A surface that mixes exposed hydrophobic side chains with charged ones poses a double problem for a binder, which must cover the nonpolar groups without stranding nearby charges away from water or a partner. The site considered here, on a MerR family transcriptional regulator from Sphingomonadales, is such a surface, and the binder is a 66-residue minibinder. All structures and all changes in binding described below come from computation rather than measurement.

The target sequence is: MTKRLAIGDLARETGTKVNTIRFYEEIGLLPEALRTASGRRSYDAADLRRLAFVRHGRQLGFSIPEIRSLLALSDQPDRDCGEAAAIARAHLADIGIRIARLETLRSALTEVATSCEGGRAAECRVIEAIAGTELALQTD

The starting binder is: GPLSPEEREILRYLAEKYGVLSAEVYSGLERVARYAAEEGLSLEEAEELWYDYSFMAFPLYPFKNR

Here is the predicted structure of the unmutated complex.
């Protein structure tokens, strides 16, 4: 007998808020849930694995289009794994870009932070530099 | 369509708290605000949704005011 989960059980098992699960369905990141006779959302083990995959992809920093592509490949087990590897390599290149931007930010902030050594607290160059930063990097 | 008063309130709350640096981020805020209003989410619930969604939607977007 296959266990069916209510949305609350799915949320607890994946550490994902119910509203987030519903929004993922709204934007097509998850398929529309099956409904019970009473109209409540119902999920099985495949749904649990799919949501866990989305959450893990989020933790690794994959974008929504990348997660959609990886899910599509996972849904077709006879497909060549090379397509998934290509997506991962593209993501790795993107991570390299993010690292370079963070290193640039680190250098700029280091310069600002060292410019105020010696007690000119009334002039807060750190706050002014942060307020004027034209680039900020998404780190997660 | 134009934003309802409730949608605008949610959007304003999130935009003031997290900042808006691009048209793409503003469009994402609108999408979350409309959904939150439609579903009757509290501001706290809308905020949690925005945080989770924006993390994946804007991987290169700088969060200026966190």

Each mutant is built on, and compared with, the working design, the best binder up to that point. Mutations always refer to the binder.

The Pro62→Ile mutant, modelled in complex with the target, is seemingly a weaker binder. Pro62 lies in a loop and makes no lasting contact with the target, yet the mutant cannot be placed with confidence. The contacts do not explain this, although the proline ring may usefully restrict the loop's backbone.

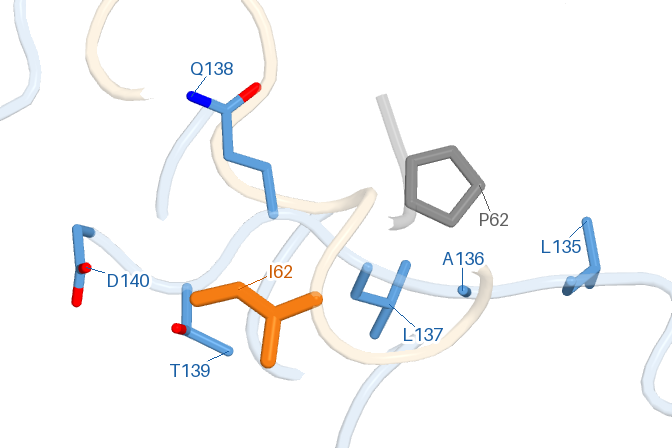
Pro62→Ile is laid onto the earlier design's pose, with the old side chain in gray, the new one in orange and target residues Leu135 to Asp140 in blue. Throughout, dashed lines are the polar contacts of just the one model drawn; the text counts only contacts that most of the models share.

For Glu39→Arg + Phe63→Glu, the prediction is a setback. Glu39, in helix 2, only grazes target Arg22, and the loop residue Phe63 has no consistent partner. The mutant's binding mode is uncertain. An arginine at position 39 might repel target Arg22, but its effect cannot be separated from that of the loop mutation.

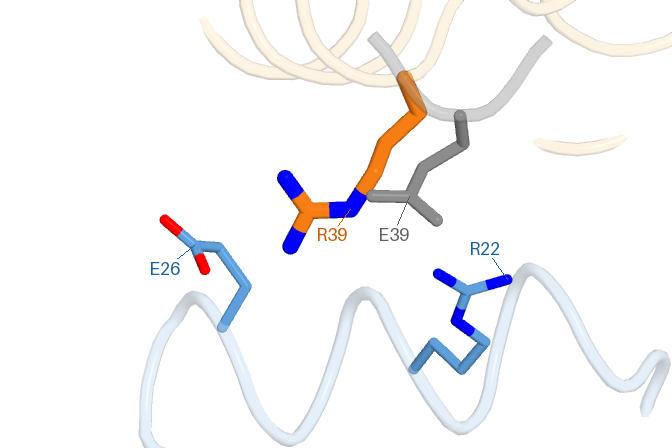
Glu39→Arg is shown with target Arg22 and Glu26.

Pro59→Leu + Pro62→Tyr likely makes the binder looser than the working design, according to the prediction. Pro59 lightly touches target Ser63 and Arg98, Pro62 has no steady contact, and no reliable pose emerges once both are replaced. Removing two prolines may slacken the loop, which would agree with the result for Pro62→Ile.

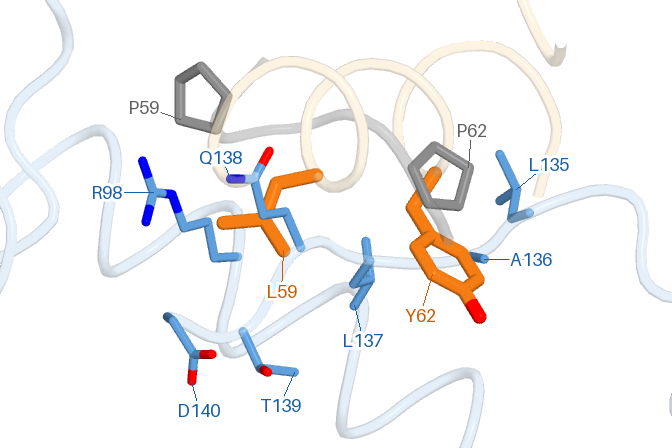
Pro59→Leu + Pro62→Tyr is laid onto the earlier design's pose, with target Arg98 and Leu135 to Asp140.

The Leu49→Glu mutant is predicted to engage the target less strongly than the working design does. Leu49, in helix 3, rests against the ring of target Phe23, whereas the glutamate variant has no well-defined placement. A carboxylate is costly to remove from water and probably gains little in return beside an aromatic ring.

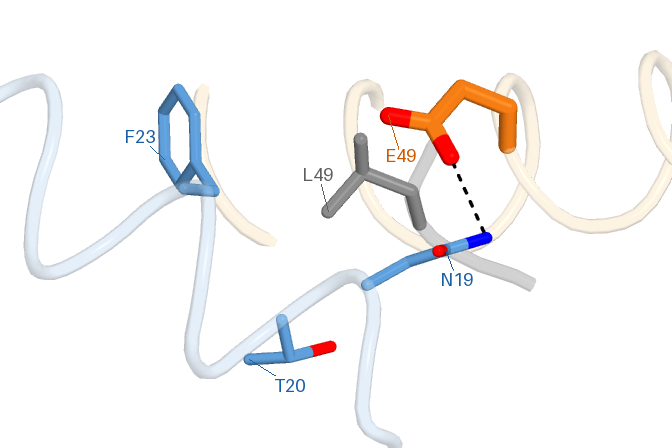
Leu49→Glu is shown with target Asn19, Thr20 and Phe23.

Glu45→Asn + Phe58→Leu yields a binder expected to grip the target less firmly. Glu45, in helix 3, just brushes target Asn19, and the loop residue Phe58 makes no persistent contact. The mutant removes a charge and an aromatic ring and cannot be reliably positioned, but such sparse contacts do not reveal which loss matters.

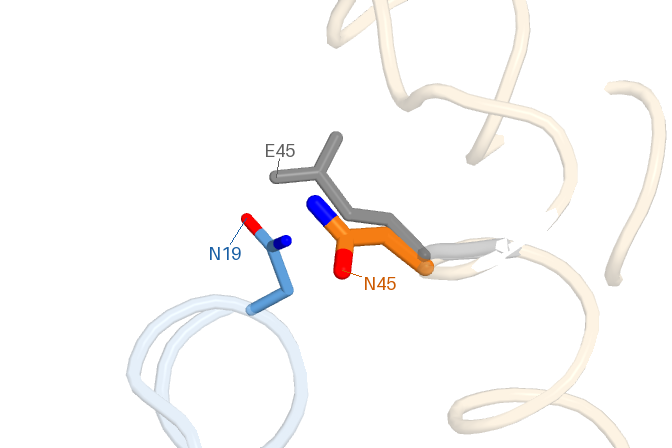
Glu45→Asn is laid onto the earlier design's pose beside target Asn19.

In its modelled complex, the Glu38→Arg mutant appears to be a stronger binder. Glu38, in helix 2, has no stable partner, whereas Arg38 forms a salt bridge with target Glu26. Reversing the charge plausibly turns an unfavorable pairing of two acids into an attraction. Elsewhere, binder Phe63 gains a contact with target Leu102. This mutant replaces the starting binder as the working design.

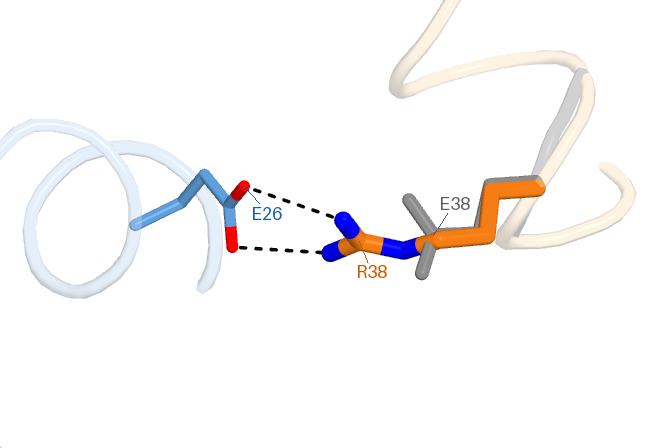
Glu38→Arg is shown with target Glu26.

The computed result for Leu49→Phe is a large setback. Leucine's contact with target Phe23 gives way to a complex with no dependable geometry. Phenylalanine is also hydrophobic, so nonpolar character alone seems insufficient. Together with the glutamate mutant, this suggests that the position is sensitive to size and shape as well as polarity.

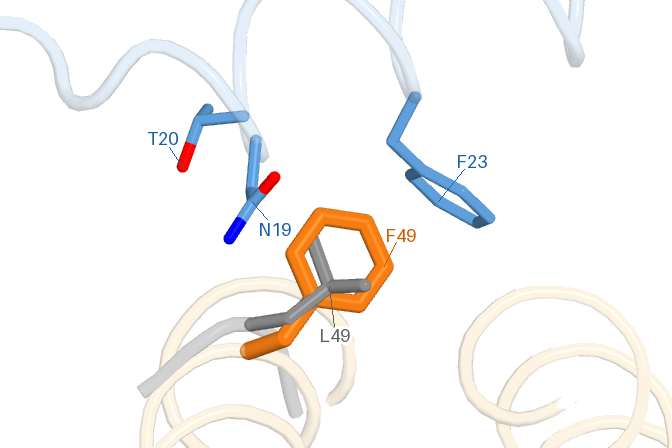
Leu49→Phe is shown with target Asn19, Thr20 and Phe23.

Glu48→Gln is predicted to make the binder looser than the working design. Glu48, in helix 3, makes only marginal contact with target Lys17, and the mutant's pose is unresolved. Glutamine keeps roughly the same shape but lacks the charge, which points to an attraction to the lysine that operates even without close contact.

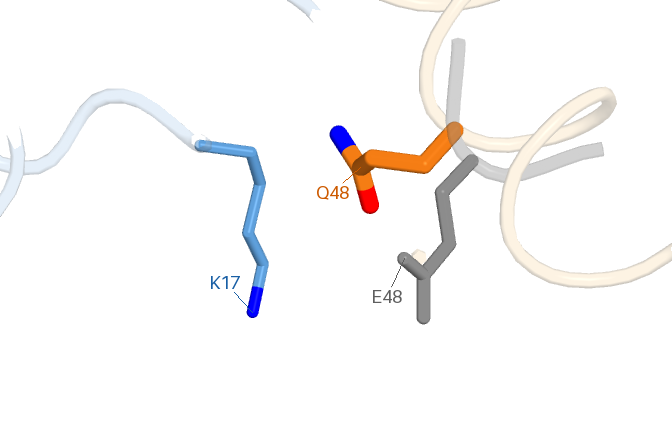
Glu48→Gln is shown with target Lys17.

The Asp52→Ala mutant is computed to engage the target far less strongly than the working design does. From helix 3, Asp52 forms salt bridges with target Arg55 and Arg58 and a hydrogen bond with target Tyr24. It also lies against target Thr20 and Arg58 and makes a backbone hydrogen bond with the latter. Alanine cannot supply the carboxylate's interactions, which probably explains why no convincing pose remains.

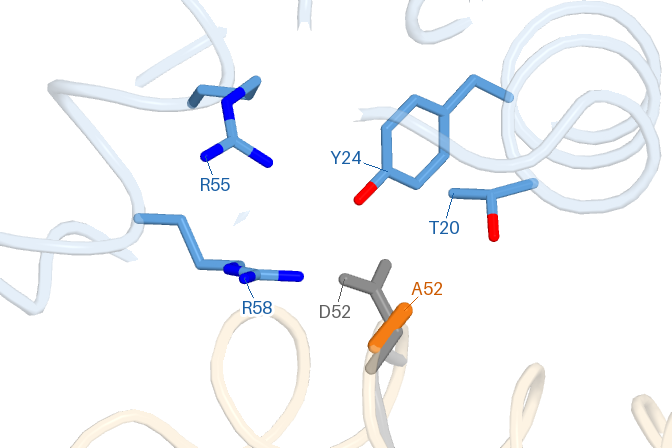
Asp52→Ala is shown with target Thr20, Tyr24, Arg55 and Arg58.

Asp52→Leu yields a binder predicted to grip the target far less firmly. Leucine branches as aspartate does, but it can neither pair with the two target arginines nor accept a hydrogen bond from the tyrosine through its side chain, and its placement is again uncertain. Since added bulk does not repair the loss, the position seems to need the carboxylate's chemistry.

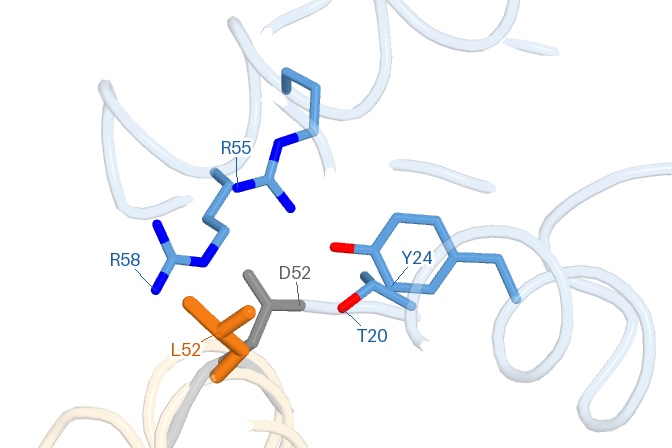
Asp52→Leu is laid onto the earlier design's pose among target Thr20, Tyr24, Arg55 and Arg58.

The Leu41→Thr mutant, modelled with the target, is seemingly little different as a binder. The loop residue Leu41 sits against target Asn19, which the shorter threonine scarcely reaches, and binder Phe63 loses its contact with target Leu102. Neither contact therefore appears to contribute much. The working design keeps Leu41.

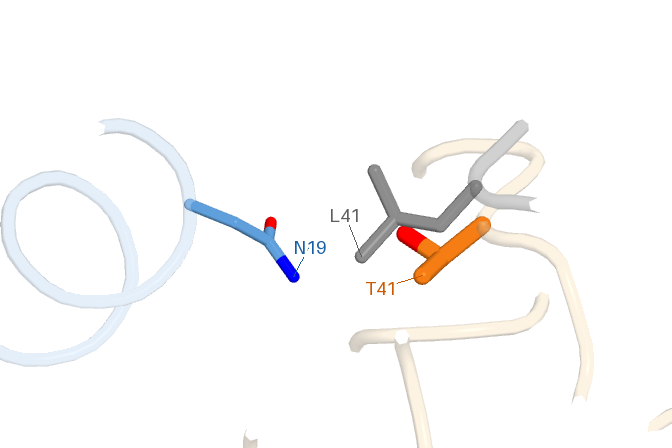
Leu41→Thr is shown with target Asn19.

For Arg31→Trp + Tyr35→Asp, the prediction is a large setback. Both original residues project from helix 2 onto target Phe23, and Tyr35 also hydrogen-bonds to that residue's backbone and lies against target Arg22 and Glu26. The mutant finds no trustworthy pose. Aspartate removes an aromatic surface and brings an acid near target Glu26, while tryptophan may crowd the interface, so either or both could be responsible.

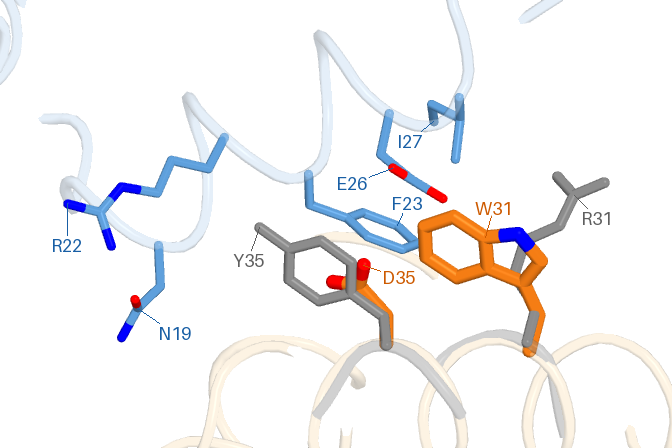
Arg31→Trp + Tyr35→Asp is laid onto the earlier design's pose with target Asn19, Arg22, Phe23, Glu26 and Ile27.

Glu48→Val is expected to make the binder much looser than the working design. The glutamate near target Lys17 is again removed, and the complex becomes poorly defined. Like glutamine, valine forfeits the charge, but its β-branched side chain is also less suited to a helix, which may account for the larger penalty.

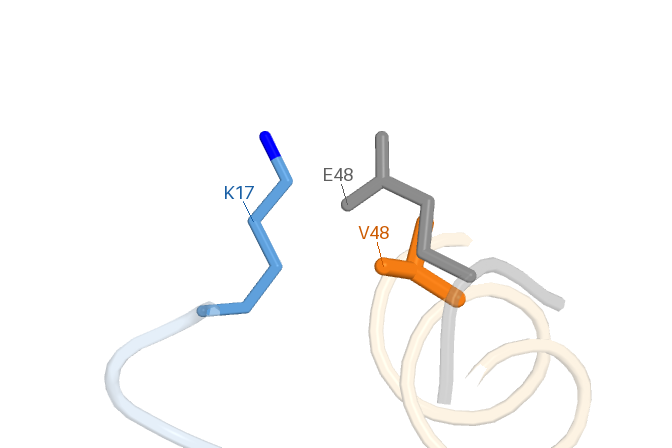
Glu48→Val is shown with target Lys17.

The Tyr35→Phe mutant is predicted to engage the target more strongly than the working design does. Phe35 retains the packing against target Arg22, Phe23 and Glu26 while giving up the hydrogen bond to the backbone of target Phe23. The ring thus seems to be the useful part, and the hydroxyl may cost more to strip of water than its bond repays. Phe35 is carried forward with Arg38.

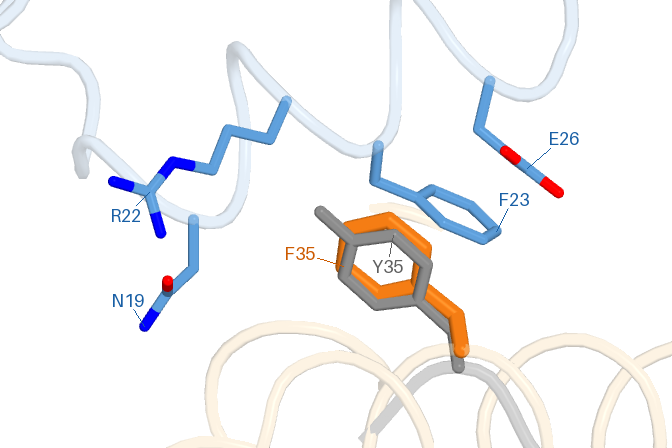
Tyr35→Phe is shown with target Asn19, Arg22, Phe23 and Glu26.

Tyr51→Val + Leu60→His yields a binder computed to grip the target more firmly. Position 51, in helix 3, only skims target Arg58 with either side chain. In the loop, the packing of Leu60 against target Arg98 becomes a glancing approach of His60 to target Asp94, Arg98 and Asp140, and binder Met56 loses its contact with target Leu29. Histidine may suit these charged surroundings better, but the contacts do not explain the gain, and neither mutation is tested alone. Both enter the working design.

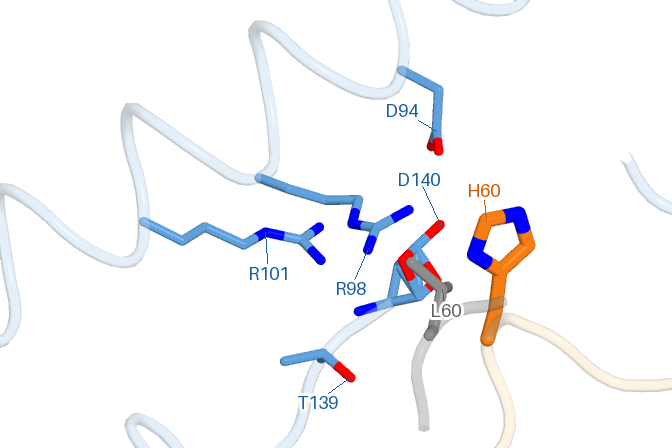
Leu60→His is shown with target Asp94, Arg98, Arg101, Thr139 and Asp140.

The predicted outcome of Leu49→Met + Met56→Val is a large setback. In helix 3, Leu49 contacts target Thr20 and Phe23, while Met56 nestles among target Tyr24, Arg58, Ile64 and Ile67 and shares a backbone-to-backbone hydrogen bond with Ile64. The mutant has no clear binding mode. Valine probably lacks the reach of Met56, but the other replacements of Leu49 also fare poorly, so the loss cannot be assigned to one position.

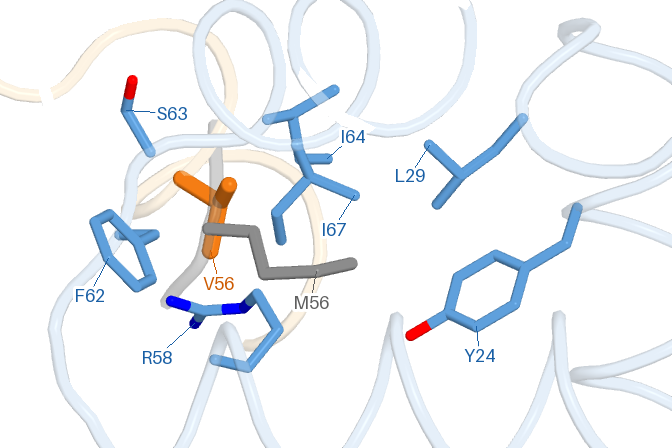
Met56→Val is shown with target Tyr24, Leu29, Arg58, Phe62, Ser63, Ile64 and Ile67.

Arg38→Val is predicted to make the binder far looser than the working design. Valine cannot replace the salt bridge from Arg38 to target Glu26, and the mutant cannot be confidently placed. Since arginine outperforms both glutamate and valine here, a long, positive side chain is the likely requirement, although valine may also weaken helix 2.

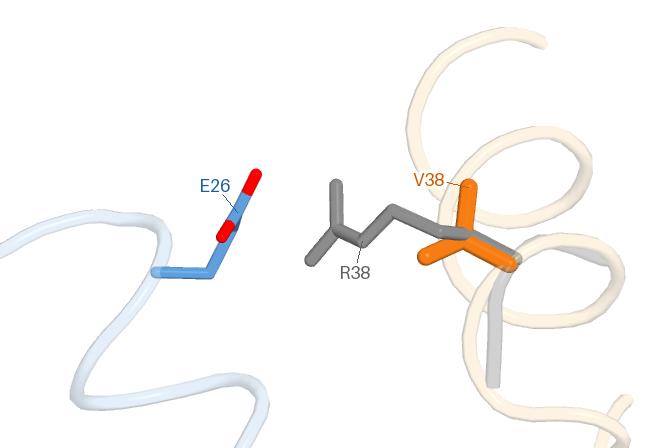
Arg38→Val is laid onto the earlier design's pose beside target Glu26.

The best design of the series carries Tyr35→Phe + Glu38→Arg + Tyr51→Val + Leu60→His. It ranks far above the starting binder in predicted binding, and its interface is modelled with confidence.

Its sequence is: GPLSPEEREILRYLAEKYGVLSAEVYSGLERVARFAAREGLSLEEAEELWVDYSFMAFPHYPFKNR

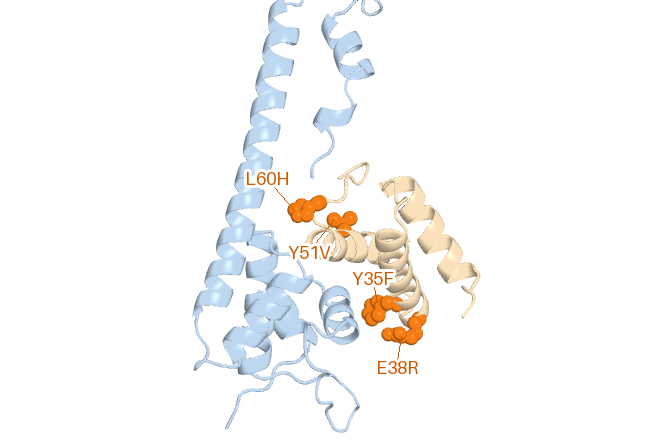
The whole final complex is shown with the target in pale blue, the binder in pale orange and the side chains that differ from the start as orange spheres.

Against this target, the predictions favor a binder that covers the nonpolar surface with two helices and complements the charges around it. Target Phe23 is enclosed by binder Arg31, Val32, Phe35, Leu49 and Tyr53, with phenylalanine preferred over tyrosine at position 35 and leucine over glutamate or phenylalanine at position 49. Binder Met56 extends the packing to target Tyr24, Ile64 and Ile67, where a long hydrophobic side chain seems appropriate, although it is never varied alone. The favored charges are an aspartate at position 52 for target Arg55, Arg58 and Tyr24, an arginine at position 38 for target Glu26, and a glutamate at position 48, which forms a salt bridge with target Lys17 in the final model. Binder Val51 and His60 are favored as a pair, and position 41 tolerates threonine. The predictions disfavor neutralizing binder positions 38, 48 or 52, adding charge or bulk at position 49, and replacing the loop proline at position 62, even though it makes no steady contact with the target.